Mutating an antibody Fv against Sutterella NapD

The target was the chaperone NapD from Sutterella, possibly just one domain of it: MNCSAVLVVARPGRLDAAAEAVAQVEGVFVHQRDEDHDRLICTIEAETEREEVARFNAVSRLEPVLDASLLSHYVGLDADE

The starting Fv, numbered sequentially along each chain, was: VH: QVQLVQSGAEVKKPGSSVKVSCKASGGSIYDLIVSWVRQAPGQGLEWMGWILASFDLTNYAQKFQGRVIITADESSNTAYMELNSLKSEDTAVYYCAKLILGYSVYDDDDDDDDEDIWGQGTMVTVSS VL: DIVLTQTPLSLPVSLGDQASISCRSSQSVLFYDGNGGLHWYLQKPGQSPKLLIYKASNRASGVPDRFSGSGSGTDFTLKISRVEAEDLGVYFCSQYSFSPPLTFGAGTKLELK

A model of the two together, with the target as the first chain:
């Protein structure tokens, strides 16, 4: 199990739409919101690095998402987290 | 546009600590991911860690884990990097920087967000 | 960590020459169609690094079109079509990819013969 922490920047005024869209991508979970700056902290979980990359790219290309940045990457975590 | 201005050069003895400041203007330090990168003489650049203060998040490179502390103070609009237990190989120029970290295909023609911003660097010399 | 190996480490040129600098990564830098988070910087003496090329091939704002970047996977190249005096300095590649954290190449010094 691999896990990444990701900063998502929503388009101005689109935070709710971005949070909804991001949450629909498999293995992606919204953990924190910054309403003042239209930003989210998310995690991406996947079995392989290739799946993580694919999910990150899907998030970054969502219409209400302006930008996505990889904050950290963890390999070999157990699924309980 | 955001600018980052760092504290002045320091000369330190082995075993001591240094704390370098990085003051932002033209925007809030709390809203930036602020990275710290150093460059030893004759060597390349080495990432030390970052802080995203608005989310109370830090991340440190494993090499520096346990010796580096990165903080930010919203009221002074300043980030800090403290490196403890200094050794002669810690002699370097230390930079704070807001780096391009996004991979958006969307082209925003103008903004601060599509550029790196680097402080001017702080020389720290550790001599025995 | 992903190790970036630059060649050459020193590149003597005459003004007007073409210049070509290689960066090879120890692992594939997979991001956005395989071009990843590989970036190029120029550092002039006494200055902080300045971004030239991001995501392998995109020129940063204000960078002249004589600079171009190419490559994917593990092999990346920076080219300068006609070297000018302002281009002299040390060039670094860097990577910010999905795994592991940010790393930099050792640098290539572009200098006059």
């Amino acid at each position: 199990m691999n896990c990444s922490a990701v900063l998502v920047v929503a388009r101005p005024g689109r935070l709710d739409a971005a949070a909804e869209a991001v949450a629909q991508v498999e293995g992606v979970f919204v953990h924190q919101r910054d309403e003042d700056h239209d930003r989210l902290i998310c995690t991406i979980e996947a079995e392989t690095e290739r799946e993580e990359v694919a999910r990150f790219n899907a998030v970054s290309r969502l219409e209400p998402v302006l930008d996505a940045s990889l904050l950290s990457h963890y390999v070999g975590l157990d699924a309980d987290e | 546009q955001v600018q980052l201005v760092q504290s002045g050069a320091e000369v330190k003895k082995p075993g001591s600590s240094v704390k370098v400041s990085c003051k932002a203007s033209g925007g809030s330090i709390y809203d930036l991911i602020v990275s710290w990168v150093r460059q030893a003489p004759g060597q390349g650049l080495e990432w030390m860690g970052w802080i995203l203060a608005s989310f109370d998040l830090t991340n440190y490179a494993q090499k520096f884990q346990g010796r580096v502390i990165i903080t930010a103070d919203e009221s002074s609009n300043t980030a800090y990097m403290e490196l403890n237990s200094l050794k002669s190989e810690d002699t370097a120029v230390y930079y704070c920087a807001k780096l391009i970290l996004g991979y958006s295909v969307y082209d925003d023609d103008d903004d601060d967000d599509d550029e790196d911003i680097w402080g001017q660097g702080t020389m720290v010399t550790v001599s025995s | 960590d992903i190790v970036l190996t630059q060649t050459p480490l020193s590149l003597p040129v005459s003004l007007g020459d073409q210049a070509s600098i290689s960066c090879r990564s120890s692992q594939s830098v997979l991001f956005y169609d395989g071009n990843g988070g590989l970036h190029w910087y120029l550092q002039k003496p006494g200055q902080s690094p300045k971004l030239l090329i991001y995501k392998a091939s995109n020129r940063a704002s204000g960078v002249p079109d004589r600079f171009s970047g190419s490559g994917s996977g593990t092999d990346f190249t920076l080219k300068i079509s006609r070297v000018e005096a302002e281009d002299l300095g040390v060039y670094f590649c860097s990577q910010y990819s999905f795994s592991p954290p940010l790393t930099f190449g050792a640098g290539t010094k572009l200098e006059l013969k």

All structures and binding effects here came from computation, and none was measured.

The first mutant was heavy-chain p.Asp31Arg + p.Leu52Tyr + p.Phe55Tyr + p.Leu101Ala. Asp31 hydrogen-bonded to NapD's His37 and Arg39, Leu52 rested on its Leu7, and Leu101 grazed its Leu70. Phe55 lay against NapD's Leu7, Gln32, Arg33, Asp34, Arg39 and Ile41. The predicted change in binding was a large decrease from the starting Fv, which remained the working design. The mutant could not be placed reliably, so its contacts were unknown. An arginine beside NapD's Arg39 might have been repelled, or the tyrosines might have crowded the site.

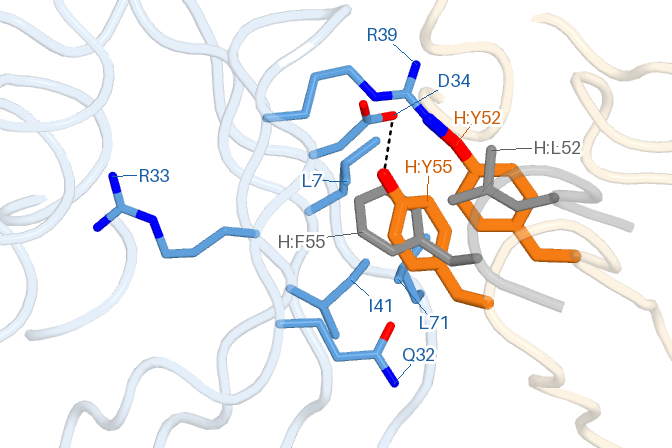
Heavy-chain p.Phe55Tyr + p.Leu52Tyr by NapD's Leu7, Arg39 and Ile41, with old side chains gray, new ones orange and target residues blue. Here and below, any dashes link polar atoms that lie close in one sampled model; the description keeps to bonds found in a majority of the models.

Next came heavy-chain p.Leu101Gly with light-chain p.Ser97Asp. Both original residues only brushed NapD's Leu70. The binder bearing them was predicted to underperform the working design badly, and no trustworthy pose emerged. Such light contacts did not explain the loss, though glycine can loosen a loop and aspartate is costly to bury near a leucine.

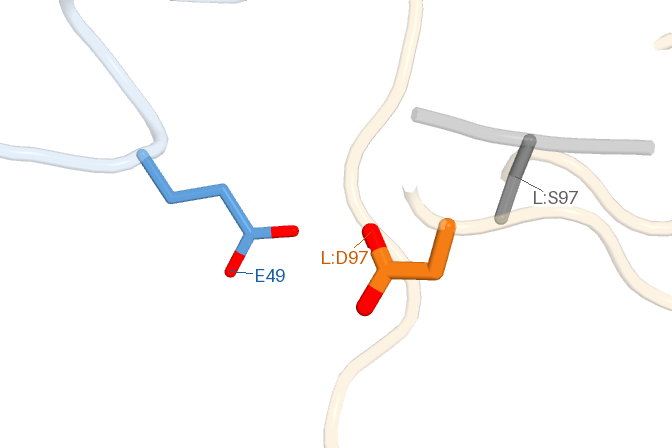
Light-chain p.Ser97Asp with NapD's Glu49.

Heavy-chain p.Tyr106Val was paired with light-chain p.Tyr32Gln. Tyr106 had no stable contact, while Tyr32 leaned on NapD's Asn57. Once these were introduced, the modelled binder was neither tighter nor weaker, and the working design stayed. Val106 made no lasting contact either. Gln32 reached NapD's Phe56 as well as Asn57, but heavy-chain Tyr103 lost Phe56, so the changes may have cancelled out.

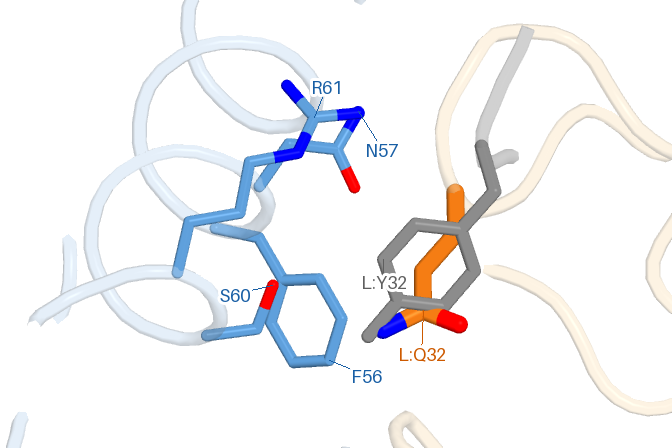
Light-chain p.Tyr32Gln with NapD's Phe56, Asn57, Ser60 and Arg61.

Heavy-chain p.Phe55Met + p.Tyr103Phe changed two aromatics. Phe55 covered the patch around NapD's Leu7 and Ile41, while Tyr103 touched its Phe56 and made a backbone-to-backbone hydrogen bond with its Ala68. Predicted binding decreased, and the pose was uncertain. Phenylalanine at 103 kept both ring and backbone, so I suspected position 55, where a flexible methionine might not replace a broad, flat ring.

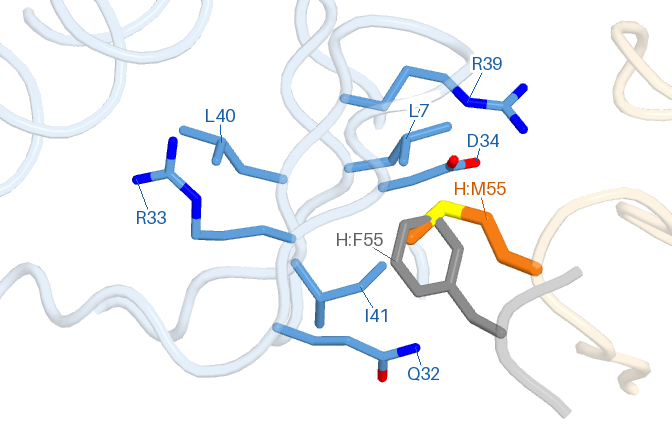
Heavy-chain p.Phe55Met among NapD's Leu7, Gln32, Arg39 and Ile41.

Another mutant combined heavy-chain p.Leu57Lys + p.Leu101Gly + p.Glu115Asp with light-chain p.Phe98Ser. Leu57 sat on NapD's Ile41, Leu101 skimmed its Leu70, and Glu115 had no regular partner. Phe98 nestled among NapD's Glu52, Val53, Leu70 and His73. This binder fell far behind the working design in the predictions, with no dependable placement. Removing the Phe98 ring and putting a charge beside Ile41 could each have cost hydrophobic contact.

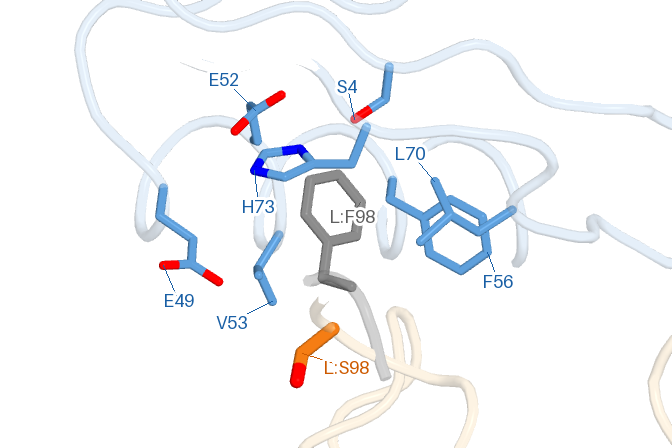
Light-chain p.Phe98Ser laid onto the earlier design's pose, near NapD's Glu52, Val53, Leu70 and His73.

Heavy-chain p.Phe55Asp went in with light-chain p.Ser99Gln. Phe55 spanned its broad strand patch, whereas Ser99 just reached NapD's Leu70 and His73. With these in place, the Fv became a much weaker predicted binder whose position was unresolved. Aspartate probably suited that patch poorly, offering little surface to NapD's Leu7 and Ile41 and bringing a negative charge near its Asp34.

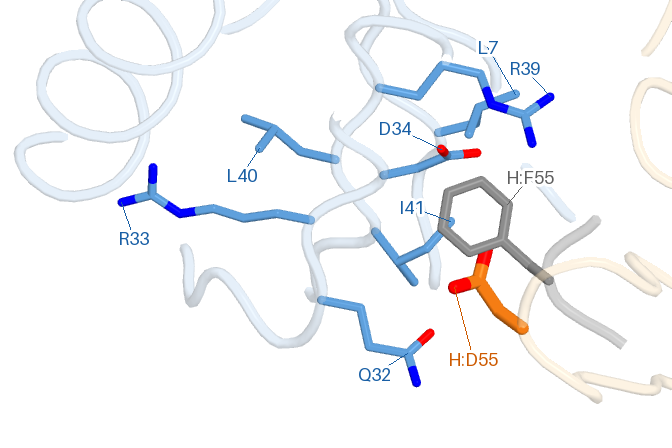
Heavy-chain p.Phe55Asp by NapD's Leu7, Asp34, Arg39 and Ile41.

Heavy-chain p.Leu57Ser was then combined with light-chain p.Leu30Arg + p.Phe31Leu + p.Phe98Ser. On NapD, Leu57 contacted Ile41, Leu30 grazed Val53, Phe31 lay on Phe56, and Phe98 met Glu52, Val53, Leu70 and His73. Computed binding dropped sharply, and no reliable complex was obtained. As in the earlier p.Phe98Ser mutant, heavy-chain position 57 had also turned polar, so the two effects could not be separated.

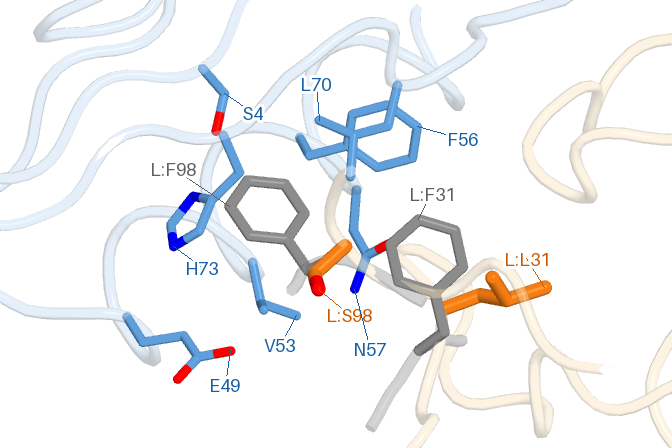
Light-chain p.Phe98Ser + p.Phe31Leu overlaid on the earlier design's pose, with NapD's Val53, Phe56, Leu70 and His73.

Heavy-chain p.Phe55Leu came with light-chain p.Ser97Gly. Phe55 covered the surface from NapD's Leu7 to its Arg39, and Ser97 lightly touched its Leu70. The binder carrying both was predicted to do far worse than the working design and had no settled pose. Leucine preserved hydrophobicity, which suggested that ring shape mattered too, although the glycine might have unsettled the light-chain loop.

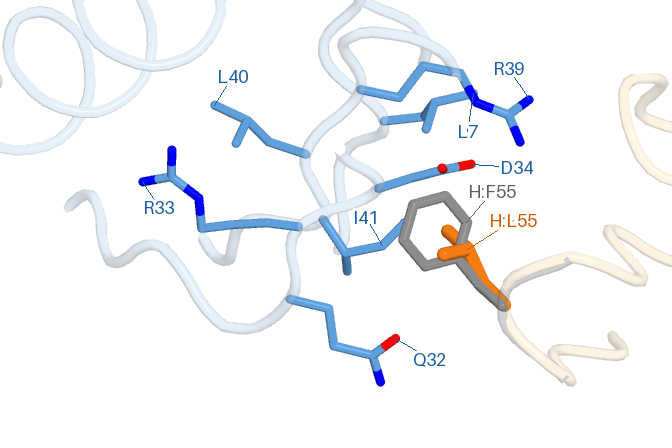
Heavy-chain p.Phe55Leu superimposed on the earlier design's pose, by NapD's Leu7, Arg39 and Ile41.

In heavy-chain p.Ser54Glu + p.Gly102Phe, the original serine hydrogen-bonded to NapD's Arg39, and the glycine skirted its Ala68 and Ser69. Once mutated, the Fv was expected to bind more weakly. Its contacts could not be assigned. Glutamate may have been too long for that spot, or phenylalanine too bulky where the loop ran close to NapD's strand.

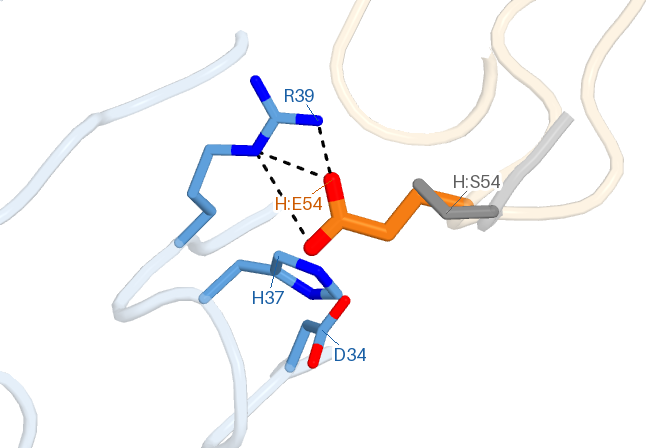
Heavy-chain p.Ser54Glu with NapD's Asp34, His37 and Arg39.

Heavy-chain p.Ser104Asn joined light-chain p.Gly36Lys + p.Ser97Asp + p.Ser99Phe. Ser104 hydrogen-bonded to the backbone of NapD's Leu66 and both bonded to and rested against its Asp67. Gly36 had no persistent contact, Ser97 brushed NapD's Leu70, and Ser99 brushed Leu70 and His73. The computed effect was a decrease in binding, with the pose in doubt. Asparagine might not have reproduced the short serine's bond geometry, but any of the mutations could have contributed.

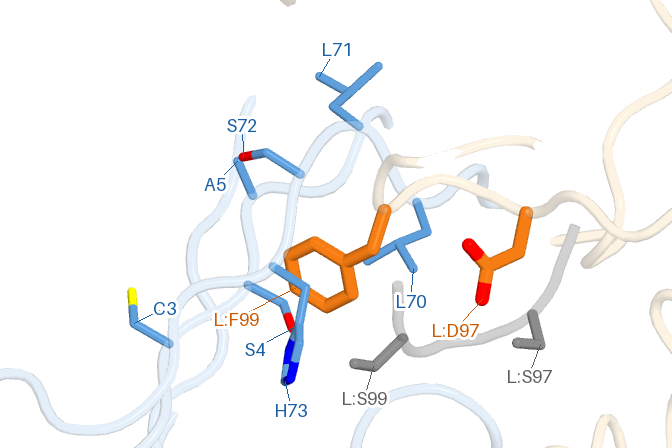
Light-chain p.Ser99Phe + p.Ser97Asp placed on the earlier design's pose, near NapD's Leu70, Ser72 and His73.

Heavy-chain p.Glu115Phe and light-chain p.Asp33Asn each removed a negative charge. Glu115 had no steady partner, and Asp33 only just met NapD's Arg61. This binder was predicted to perform like the working design and was not kept. Neither new residue held a contact, so presumably little had been at stake.

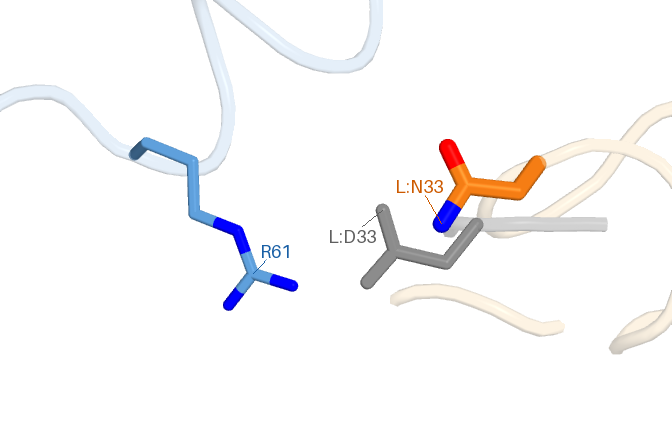
Light-chain p.Asp33Asn with NapD's Arg61.

Heavy-chain p.Ile33Tyr + p.Ser104Asn followed. Ile33 grazed NapD's Leu7 and Leu71, while Ser104 bonded to its Leu66 and Asp67. After these substitutions, the modelled binder was much weaker and could not be positioned with confidence. The tyrosine may have lacked room by the leucines, and Asn104 was again a suspect.

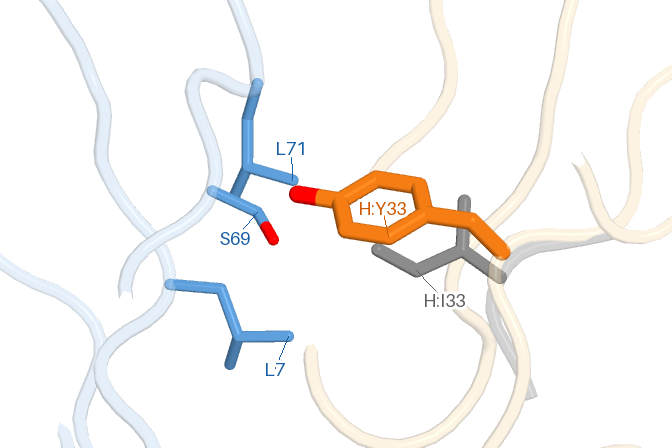
Heavy-chain p.Ile33Tyr laid over the earlier design's pose, with NapD's Leu7, Ser69 and Leu71.

Heavy-chain p.Phe55Ser + p.Tyr103Leu + p.Ser104Gly was tested with light-chain p.Phe31Tyr. Phe55 covered NapD's Leu7 patch, Tyr103 and Ser104 bonded along its Leu66 to Ala68 stretch, and both Tyr103 and Phe31 touched its Phe56. The prediction was a large decrease in binding, without a credible pose. Losing the Phe55 ring and the Ser104 hydroxyl together plausibly weakened two separate anchors.

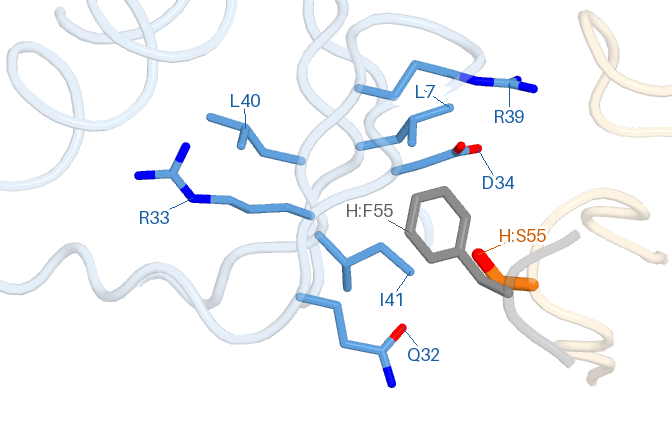
Heavy-chain p.Phe55Ser among NapD's Leu7, Gln32, Arg39 and Ile41.

Heavy-chain p.Val105Tyr + p.Asp113His altered two CDR-H3 residues that had no stable contact with NapD. The binder bearing them was predicted to outperform the working design, and replaced it. Tyr105 lay against NapD's Arg61, His113 met its Asp67, and heavy-chain Tyr103 gained its Ser60. An aromatic ring suits arginine's flat guanidinium group, and histidine is an easier neighbor for aspartate than another acid. Either mutation could have supplied the gain.

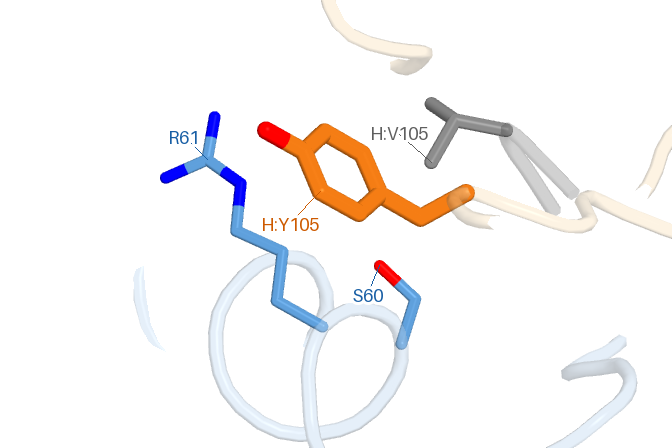
Heavy-chain p.Val105Tyr with NapD's Ser60 and Arg61.

On that background came heavy-chain p.Ser54Asp + p.Leu57Met + p.Tyr103Met with light-chain p.Gly37Leu. Ser54 bonded to NapD's Arg39 and Leu57 touched its Ile41. Tyr103 contacted NapD's Phe56 and Ser60 and used its backbone to bond to Asp67 and Ala68, while Gly37 had no lasting contact. Once these were introduced, the Fv became a tighter predicted binder and the new working design.

Met57 reached NapD's Leu71 as well as Ile41, and Met103 kept Phe56 and the Ala68 bond, so that position apparently needed no ring. Asp54 lay against NapD's His37 and Asp34, despite sharing the latter's charge, and Leu37 made no steady contact. Elsewhere in the heavy chain, Phe55, Ser104 and Tyr105 picked up NapD's Arg33, Asp67 and Ser60, respectively. Heavy-chain Asp31 lost its contact with NapD's His37 but also its unfavorable closeness to Asp34. Broader hydrophobic contact may have helped, though no mutation was isolated.

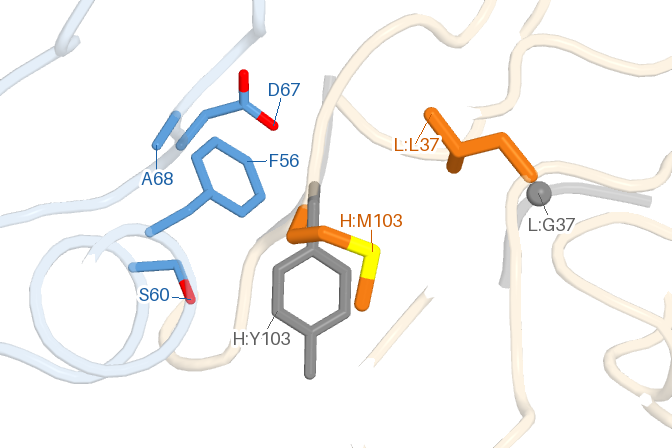
Heavy-chain p.Tyr103Met and light-chain p.Gly37Leu with NapD's Phe56, Ser60, Asp67 and Ala68.

Light-chain p.Phe31Ser + p.Leu38Phe came next. Phe31 rested on NapD's Phe56, and Leu38 had no regular target contact. Predicted binding increased, and this pair was carried forward too. Ser31 merely brushed NapD's Val53 and Phe38 held no contact, but heavy-chain Leu101 gained a backbone-to-backbone hydrogen bond with NapD's Leu70. The benefit may have been indirect, with the changed light chain letting CDR-H3 settle against that strand.

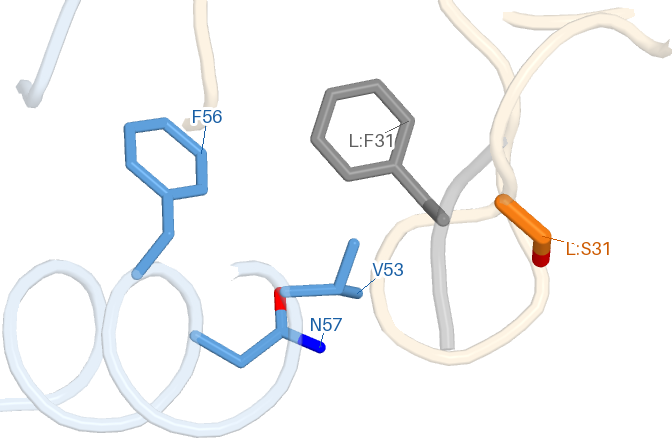
Light-chain p.Phe31Ser with NapD's Val53, Phe56 and Asn57.

Heavy-chain p.Trp50Tyr + p.Leu101Tyr targeted a tryptophan lying on NapD's Leu71 and the leucine now backbone-bonded to its Leu70. This binder was predicted to underperform the working design and was dropped. Tyr50 still touched Leu71 and hydrogen-bonded to its backbone, Tyr101 kept the Leu70 bond, and heavy-chain His113 gained NapD's Leu66. Those contacts did not account for the decline.

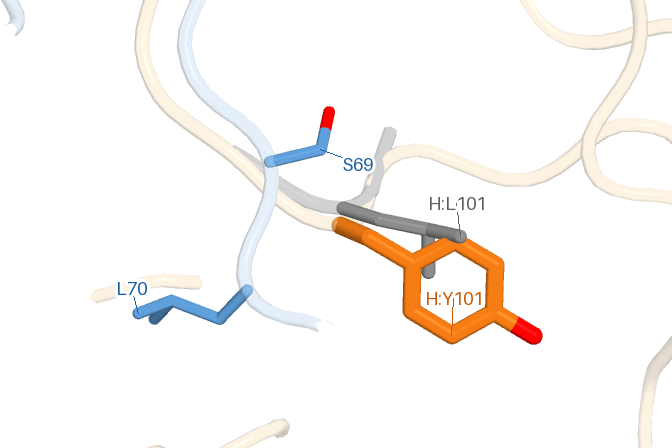
Heavy-chain p.Leu101Tyr with NapD's Ser69 and Leu70.

The best design therefore carried heavy-chain p.Ser54Asp + p.Leu57Met + p.Tyr103Met + p.Val105Tyr + p.Asp113His and light-chain p.Phe31Ser + p.Gly37Leu + p.Leu38Phe. It was predicted to bind far better than the starting Fv, with a confidently modelled interface. Its sequence was: VH: QVQLVQSGAEVKKPGSSVKVSCKASGGSIYDLIVSWVRQAPGQGLEWMGWILADFDMTNYAQKFQGRVIITADESSNTAYMELNSLKSEDTAVYYCAKLILGMSYYDDDDDDHDEDIWGQGTMVTVSS VL: DIVLTQTPLSLPVSLGDQASISCRSSQSVLSYDGNGLFHWYLQKPGQSPKLLIYKASNRASGVPDRFSGSGSGTDFTLKISRVEAEDLGVYFCSQYSFSPPLTFGAGTKLELK

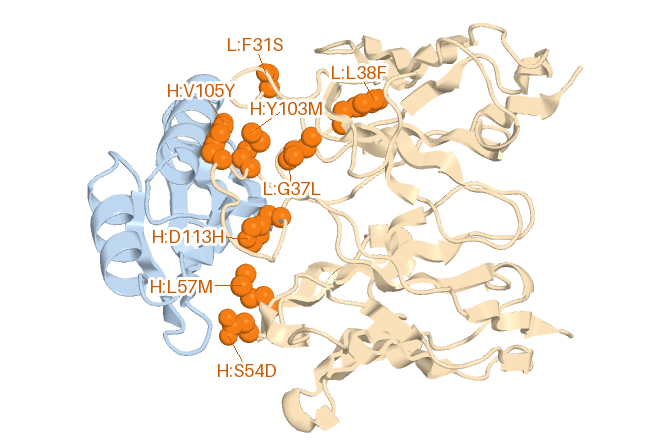
The whole final complex, with NapD pale blue, the Fv pale orange and side chains differing from the start as orange spheres.

Overall, the predictions favored hydrophobic cover for NapD's strands. In the heavy chain, that meant Phe55 over the target's Leu7 and Ile41, with Ile33, Trp50, Leu52 and Met57 around its Leu7 and Leu71. In the light chain, Phe98 lay among the target's Glu52, Val53, Leu70 and His73, and Tyr96 bonded to the Leu70 backbone.

They also favored a CDR-H3 hydrogen-bonded along NapD's backbone, with heavy-chain Leu101 at Leu70, Met103 at Ala68 and the small Ser104 at Leu66. Rings suited the edges, where heavy-chain Tyr105 and Tyr106 met the target's Arg61 and His113 met its Val9 and Asp67. Heavy-chain Asp31 and light-chain Asp33 formed salt bridges to NapD's Arg39 and Arg61, respectively, although the latter had seemed dispensable earlier.

The predictions argued against replacing heavy-chain Phe55, Leu101 or Ser104, putting polar residues at heavy-chain 57, or changing light-chain Ser97 or Phe98. Every mutant that did so fared worse, but each carried other mutations, so these were cautions about combinations rather than proven effects of single residues.